# Side-chain choices in a minibinder against a DUF1876 protein

The target is a DUF1876 domain-containing protein from Actinomycetes.

Target sequence: MHTRTWNVTVNLYEHEDSTRAEAILHTDAGPDLRHEATARRHPGDRDVPEIGDELAACRALSGLAHALLDATIADVAANDPSGGEPHISAVSADPAPAADAS

Starting minibinder: YNMKTITVTLTEAEIDRLQSLALKYVEEIKKSGDAEKADEQGVKELIEAAKAIAMPRIAEAARN

Computed backbone of the complex, before any changes:
């Protein structure tokens, strides 16, 4: 089977003074990717609630796209034929944070 | 609060486009050695593609 199914789900939570958007990418191949963003509702917008919804969704989708890129970088690094561990920052014997900084 | 949920199912062409852009960006990082410069351009292209796919459906749903 070579059919891929990707779904992007956006949940919008409209509050009195803001909208929170949660964007979730579902694939068949790995864990979900997600990002949340908030857009404030201005007094002129309260009769036009979709402006805040669209802005929050746009911001959430932007973060989700960045998460997809980060996941792709990690996948490529894992498959790098040059040995799989390119230049990692000097790491002490202790568990150091942020190995992807290289 | 009110809750709205929108689900967008991507076509094969849309999936290929997003994956191709992400891979293009990874190759640019390798070539340039400057992750910050390559990151800005690749992320922008990927973000615009993702928004073009999803935002029309989200905007329509938000009006309902």
């Amino acid at each position: 089977m070579h059919t891929r199914t990707w779904n992007v789900t956006v949940n919008l939570y409209e509050h009195e003074d803001s909208t929170r958007a949660e964007a979730i990418l579902h694939t068949d191949a790995g864990p979900d990717l997600r990002h949340e963003a908030t857009a404030r509702r201005h007094p002129g917008d309260r009769d036009v609630p979709e402006i805040g919804d669209e802005l929050a969704a746009c911001r959430a989708l932007s973060g989700l796209a960045h998460a997809l890129l980060d996941a792709t970088i990690a996948d490529v690094a894992a498959n790098d034929p040059s040995g799989g561990e390119p230049h990692i920052s000097a790491v002490s014997a202790d568990p150091a944070p942020a190995a992807d900084a290289s | 609060y009110n809750m709205k949920t929108i689900t967008v199912t991507l076509t094969e062409a849309e999936i290929d486009r997003l994956q191709s852009l992400a891979l293009k960006y990874v190759e640019e990082i390798k070539k340039s050695g400057d992750a910050e410069k390559a990151d800005e351009q690749g992320v922008k292209e990927l973000i615009e593609a993702a928004k073009a796919i999803a935002m029309p459906r989200i905007a329509e749903a938000a009006r309902n």

All structures and effects on binding described here are computed predictions, and none has been measured.

## The two binder helices

The first variant puts methionine in place of Ala50, in the binder's second helix, and computed binding goes up. Alanine only grazes target Ala65, whereas methionine lies against target Leu61, Leu64 and Ala65. Binder Leu10 also gains a contact with target Asn7. The long, flexible side chain probably helps by covering a nonpolar patch that a methyl group cannot reach. This variant becomes the parent, the design on which new variants are built and against which they are judged.

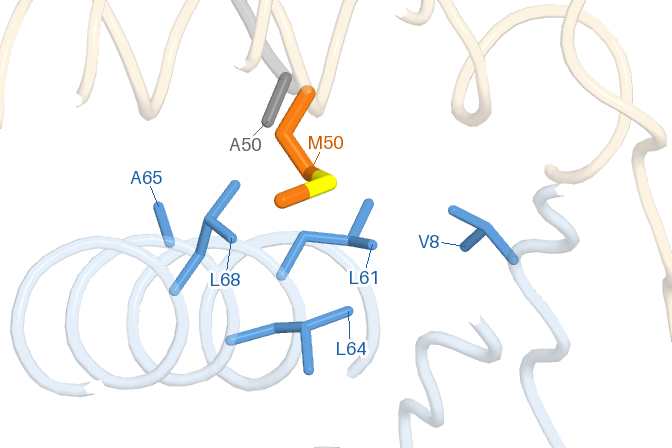
Methionine in place of binder Ala50, with the old side chain gray, the new one orange, and target residues including Leu61, Leu64 and Ala65 blue. Only one of the repeated predictions is pictured each time, with dashes for its possible hydrogen bonds; the discussion ignores those that don't recur across predictions.

With threonine in place of Ala22, in the first helix, predicted binding stays about the same. Threonine keeps alanine's contact with target Thr72 and also reaches target Leu69, but the extra contact brings no evident benefit. The parent keeps Ala22.

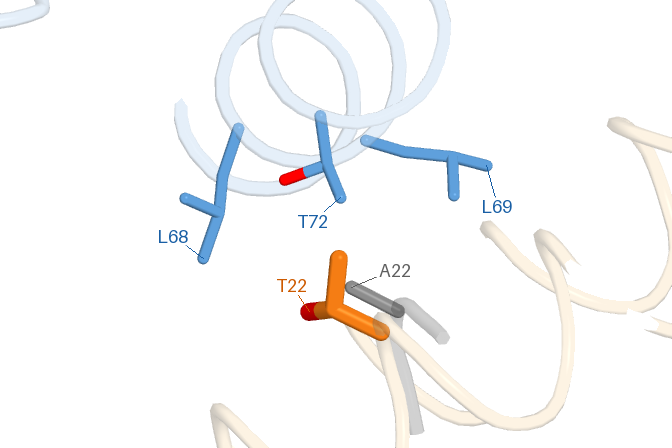
Threonine in place of binder Ala22, with target Leu68, Leu69 and Thr72.

Isoleucine in place of Ala54, in the second helix, leaves computed binding essentially unchanged. Both side chains meet target Leu61. Isoleucine adds target Val8, while binder Leu10 loses its contact with target Asn7. The gain and loss may offset each other, and alanine stays.

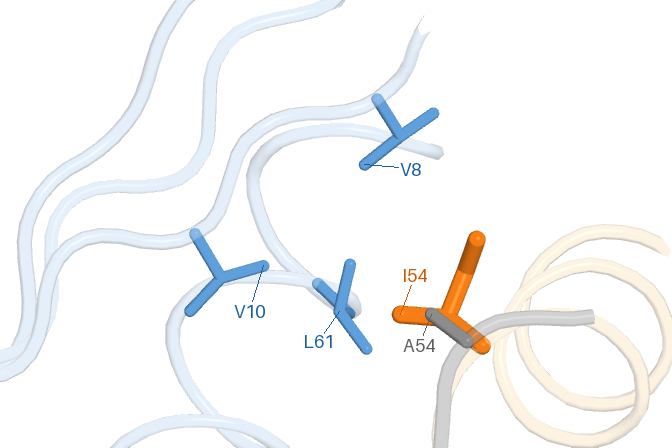
Isoleucine in place of binder Ala54, with target Val8, Val10 and Leu61.

## The paired strand and the loops

A variant with serine in place of Tyr1, at the binder's N-terminus, is predicted to bind more tightly. Tyrosine rests against target Tyr13 and His15, while serine only brushes target Glu14 and His15. The contacts do not explain the gain, though a small polar residue may be easier to accommodate at the end of the chain. Ser1 joins Met50 in the parent.

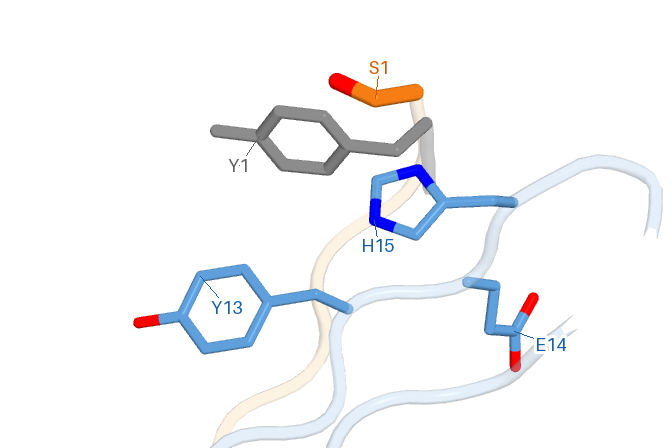
Serine in place of binder Tyr1, with target Tyr13, Glu14 and His15.

Arginine in place of Asn2, at the start of the binder's strand, makes little difference to computed binding. The backbone hydrogen bond to target Glu14 survives, but asparagine's additional hydrogen bond and packing there disappear, and binder Ser1 settles against target His15. Despite its positive charge, arginine forms no salt bridge with the glutamate. Asn2 is retained.

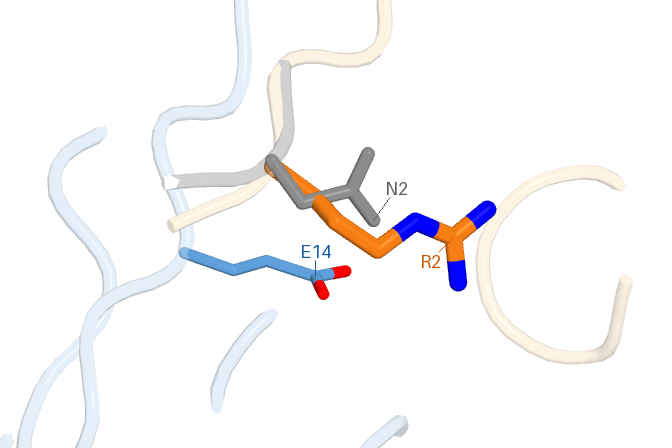
Arginine in place of binder Asn2, with target Glu14.

The next variant combines asparagine in place of Ile6, in the strand, with leucine in place of Tyr25, in the first helix. By the model, it is about as likely to bind as the parent. Asparagine preserves the backbone hydrogen bond to target Val10 but gives up isoleucine's contact with target Leu12. Leucine touches target Leu69, as tyrosine does. The separate effects are unknown, and neither mutation is kept.

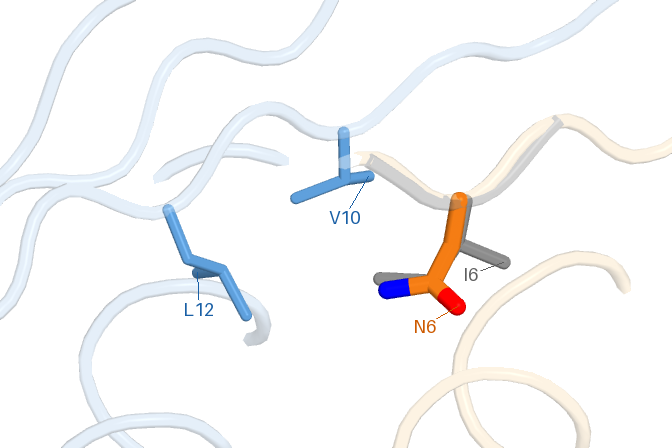
Asparagine in place of binder Ile6, with target Val10 and Leu12.

Placing asparagine at Ser32, in the loop between the binder's helices, has no appreciable effect on predicted binding. Neither residue makes a lasting contact with the target, which fits the neutral result. Serine remains.

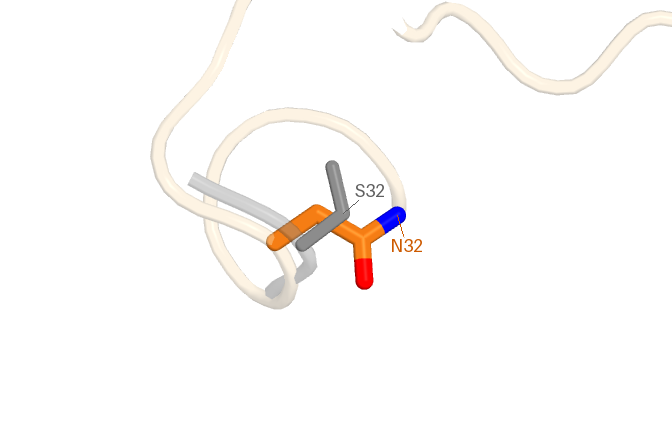
Asparagine in place of binder Ser32, with no target residue near enough to be drawn.

With tyrosine in place of Ile6 and alanine in place of Ile47, the design is more likely to bind, by the model. In the strand, tyrosine keeps both the backbone bond to target Val10 and the contact with target Leu12. In the second helix, alanine still meets target Ser62 but no longer reaches target Ala65.

Elsewhere, binder Lys4 comes to rest on target Glu14, and binder Asp39 approaches the similarly charged target Asp70. Binder Leu10, Tyr25 and Ile58 lose contact with target Asn7, Leu69 and Ala57, respectively. The aromatic ring may cover the target strand better, or the smaller alanine may let the helix settle, but neither can be credited alone. Both mutations enter the parent.

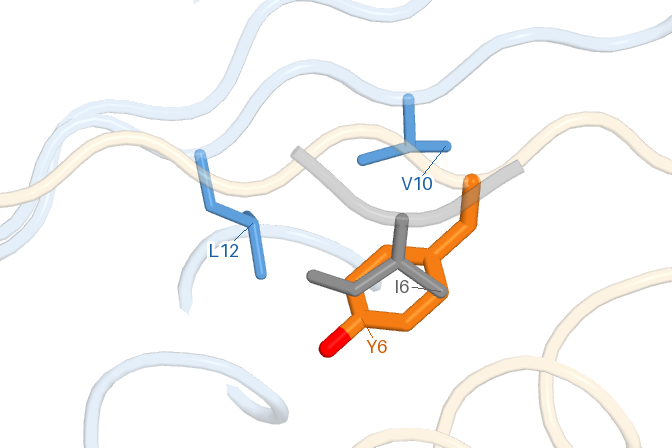
Tyrosine in place of binder Ile6, with target Val10 and Leu12.

Tryptophan in place of the binder's new Tyr6 is predicted to diminish binding. The backbone bond to target Val10 holds, but the side chain no longer lies on target Leu12. Binder Asn2 loses a hydrogen bond to target Glu14, and binder Lys4 loses its packing there. Farther away, binder Met50 shifts from target Leu61 to Leu68, and binder Leu10 regains target Asn7. The double ring may be too large to sit where tyrosine does, and Tyr6 stays.

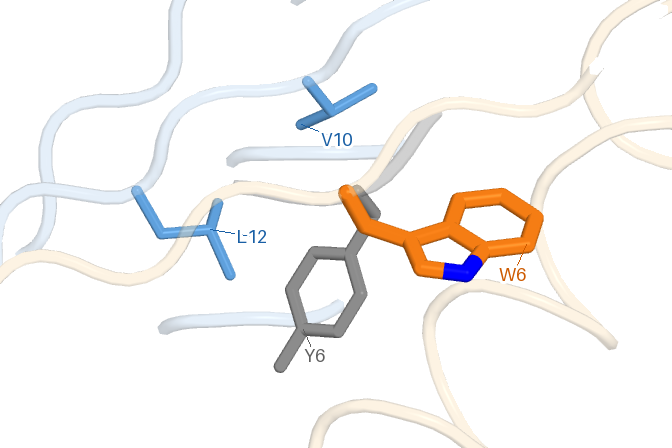
Tryptophan in place of binder Tyr6, with target Val10 and Leu12.

With leucine in place of Thr5, in the middle of the strand, computed binding holds steady. Threonine's hydrogen bond to target Asn11 gives way to packing against target Thr9 and Asn11, apparently an even exchange. The parent keeps threonine.

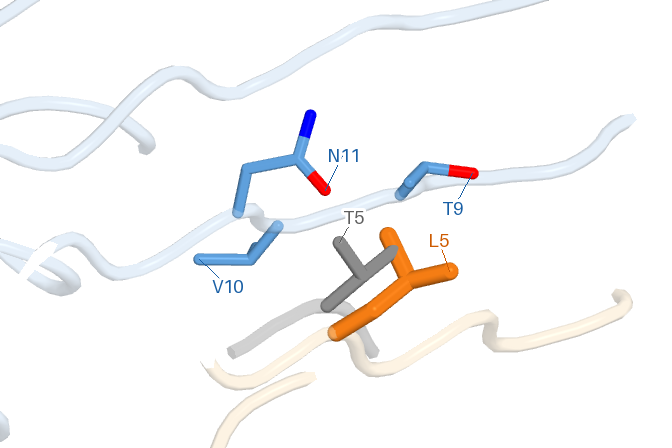
Leucine in place of binder Thr5, with target Thr9, Val10 and Asn11.

A variant carrying asparagine in place of Thr5 and tryptophan in place of Ile29 is predicted to bind more weakly. Asparagine still hydrogen-bonds to target Asn11. In the first helix, isoleucine skims target Leu69 and Ile73, whereas tryptophan sits against Ile73. Binder Asn2 loses a hydrogen bond to target Glu14, and binder Lys4 moves its packing from target Glu14 to Leu12. This rearrangement may account for the loss, though either mutation could be responsible. Both are dropped.

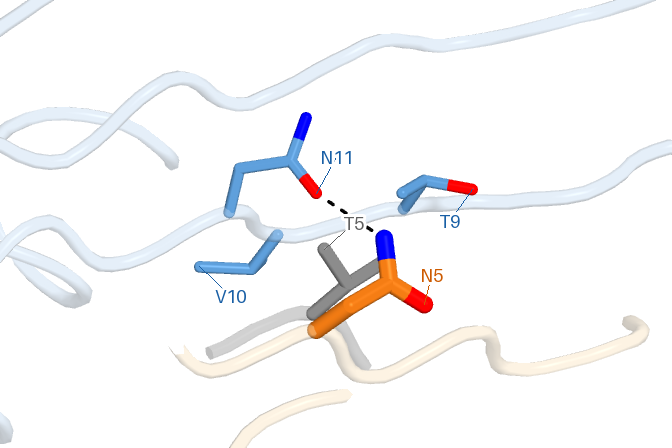
Asparagine in place of binder Thr5, with target Thr9, Val10 and Asn11.

When valine takes the place of binder Ser1, computed binding goes down sharply. Serine in the current parent lies against target His15, and so does valine, so the contacts leave this large effect unexplained. Since tyrosine also fares worse than serine, the position may favor a small polar side chain. Ser1 is retained.

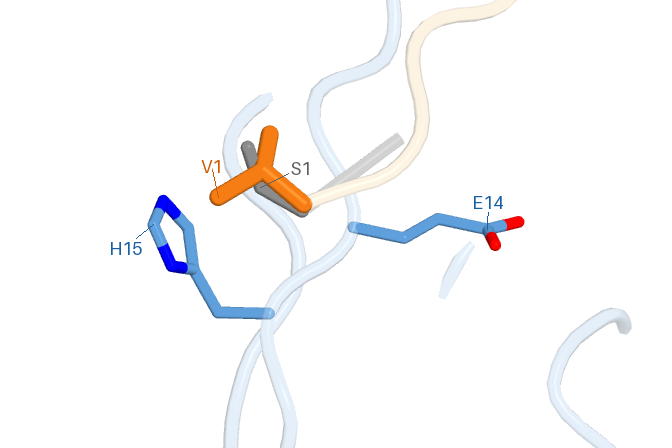
Valine in place of binder Ser1, with target Glu14 and His15.

## The target helix and its neighboring strand

Threonine in place of Lys4, together with glutamine in place of Met50, makes the design less likely to bind, by the model. Threonine keeps the strand's backbone bond to target Leu12 but loses lysine's salt bridges to target Glu14 and Asp53, along with its packing on Glu14. Glutamine touches target Leu64 and Ala65 and hydrogen-bonds to the latter's backbone, but neither it nor binder Ala54 now meets target Leu61. Lost charge pairing and poorer nonpolar coverage are both plausible causes. Neither mutation is carried forward.

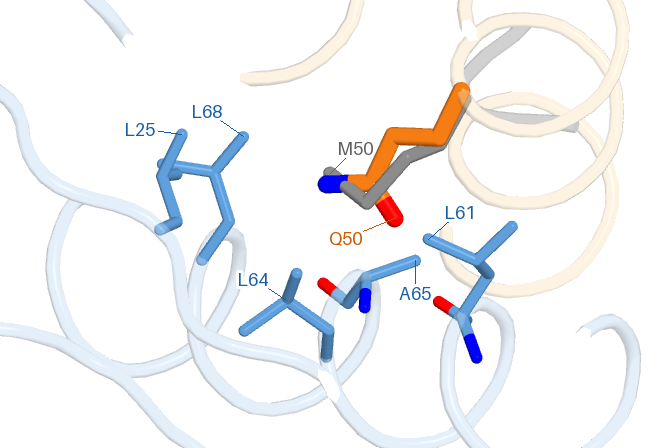
Glutamine in place of binder Met50, with target residues including Leu61, Leu64 and Ala65.

Leucine in place of Ala22, in the first helix, leaves predicted binding much as it is. Its contacts extend beyond target Thr72 to Leu68 and Leu69, while binder Leu23 loses touch with Thr72. As with threonine here, a longer reach gives no net advantage, so alanine remains.

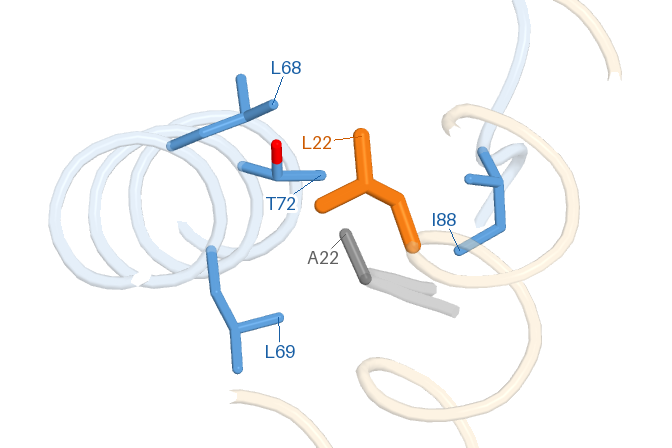
Leucine in place of binder Ala22, with target Leu68, Leu69, Thr72 and Ile88.

One helical turn along, methionine in place of Val26 is predicted to diminish binding. Valine nestles among target Thr72, Ile73 and Val76, but methionine meets only the last two. A compact, branched side chain seems to fit this surface better than a long, flexible one. The parent keeps Val26.

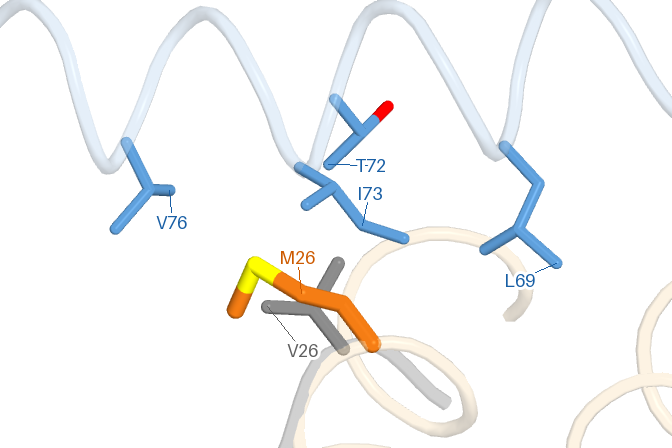
Methionine in place of binder Val26, with target Leu69, Thr72, Ile73 and Val76.

With glycine in place of Ala47, in the second helix, computed binding hardly moves. Alanine rests on target Ser62, while glycine makes only glancing contact with target Ser62 and Ala65. The methyl group appears to contribute little, but removing it gains nothing, and Ala47 stays.

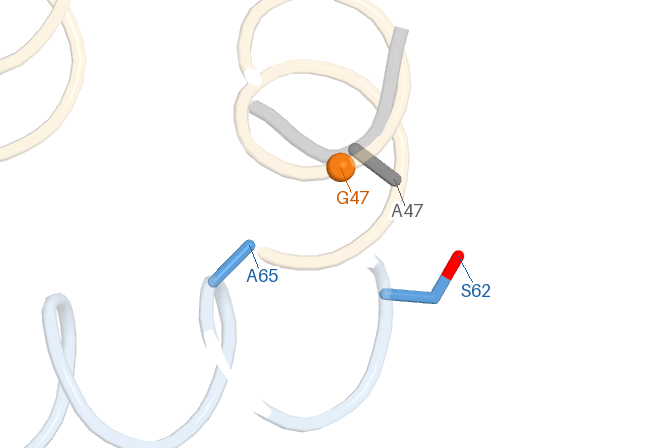
Glycine in place of binder Ala47, with target Ser62 and Ala65.

A variant with tryptophan in place of Leu10, in the loop after the binder's strand, is predicted to bind far more weakly. Both residues form a backbone hydrogen bond to target Trp6 and lie against target Trp6 and Val8, so the local contacts offer no explanation. Binder Met50, however, shifts from target Leu61 to Leu68, suggesting that the bulky ring disturbs the surrounding packing. Leucine is retained.

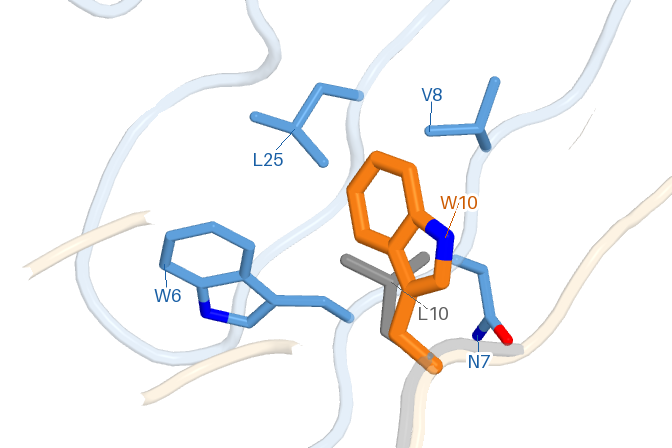
Tryptophan in place of binder Leu10, with target Trp6, Asn7, Val8 and Leu25.

## The whole interface

The best design of the series carries Ser1, Tyr6, Ala47 and Met50. It is predicted to bind far more tightly than the starting design, and its interface is modelled with confidence.

Final sequence: SNMKTYTVTLTEAEIDRLQSLALKYVEEIKKSGDAEKADEQGVKELAEAMKAIAMPRIAEAARN

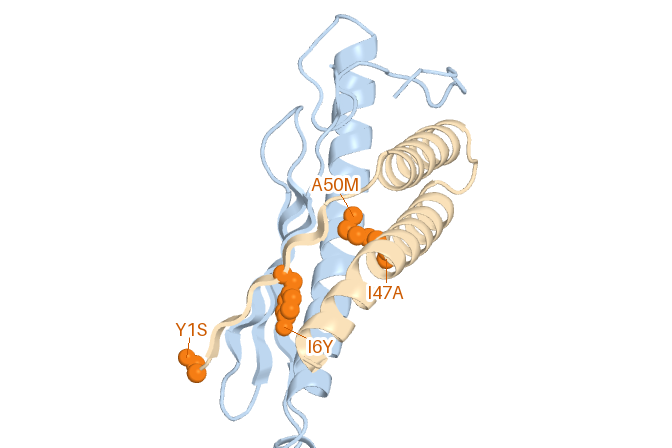
The final complex, with the target pale blue, the binder pale orange, and side chains that differ from the start as orange spheres.

The predictions favor a binder that pairs its backbone with the target from Trp6 to Glu14. Along this edge, binder Lys4 supplies a positive charge for target Glu14 and Asp53, and binder Tyr6 and Leu10 cover nonpolar side chains. Binder position 1 does best with small, polar serine. Binder Glu12 and Asp16 form salt bridges with target Arg4, although no variant tests them.

Against the target helix, the predictions favor nonpolar side chains matched to the space available: a long methionine at binder position 50 for target Leu61, Leu64 and Ala65, and a compact valine at position 26 for target Thr72, Ile73 and Val76. Alanine suffices at binder positions 22, 47 and 54. The choices to avoid, by the model, are tryptophan at 6 or 10, valine or tyrosine at 1, methionine at 26, and the pairings of Thr4 with Gln50 and Asn5 with Trp29.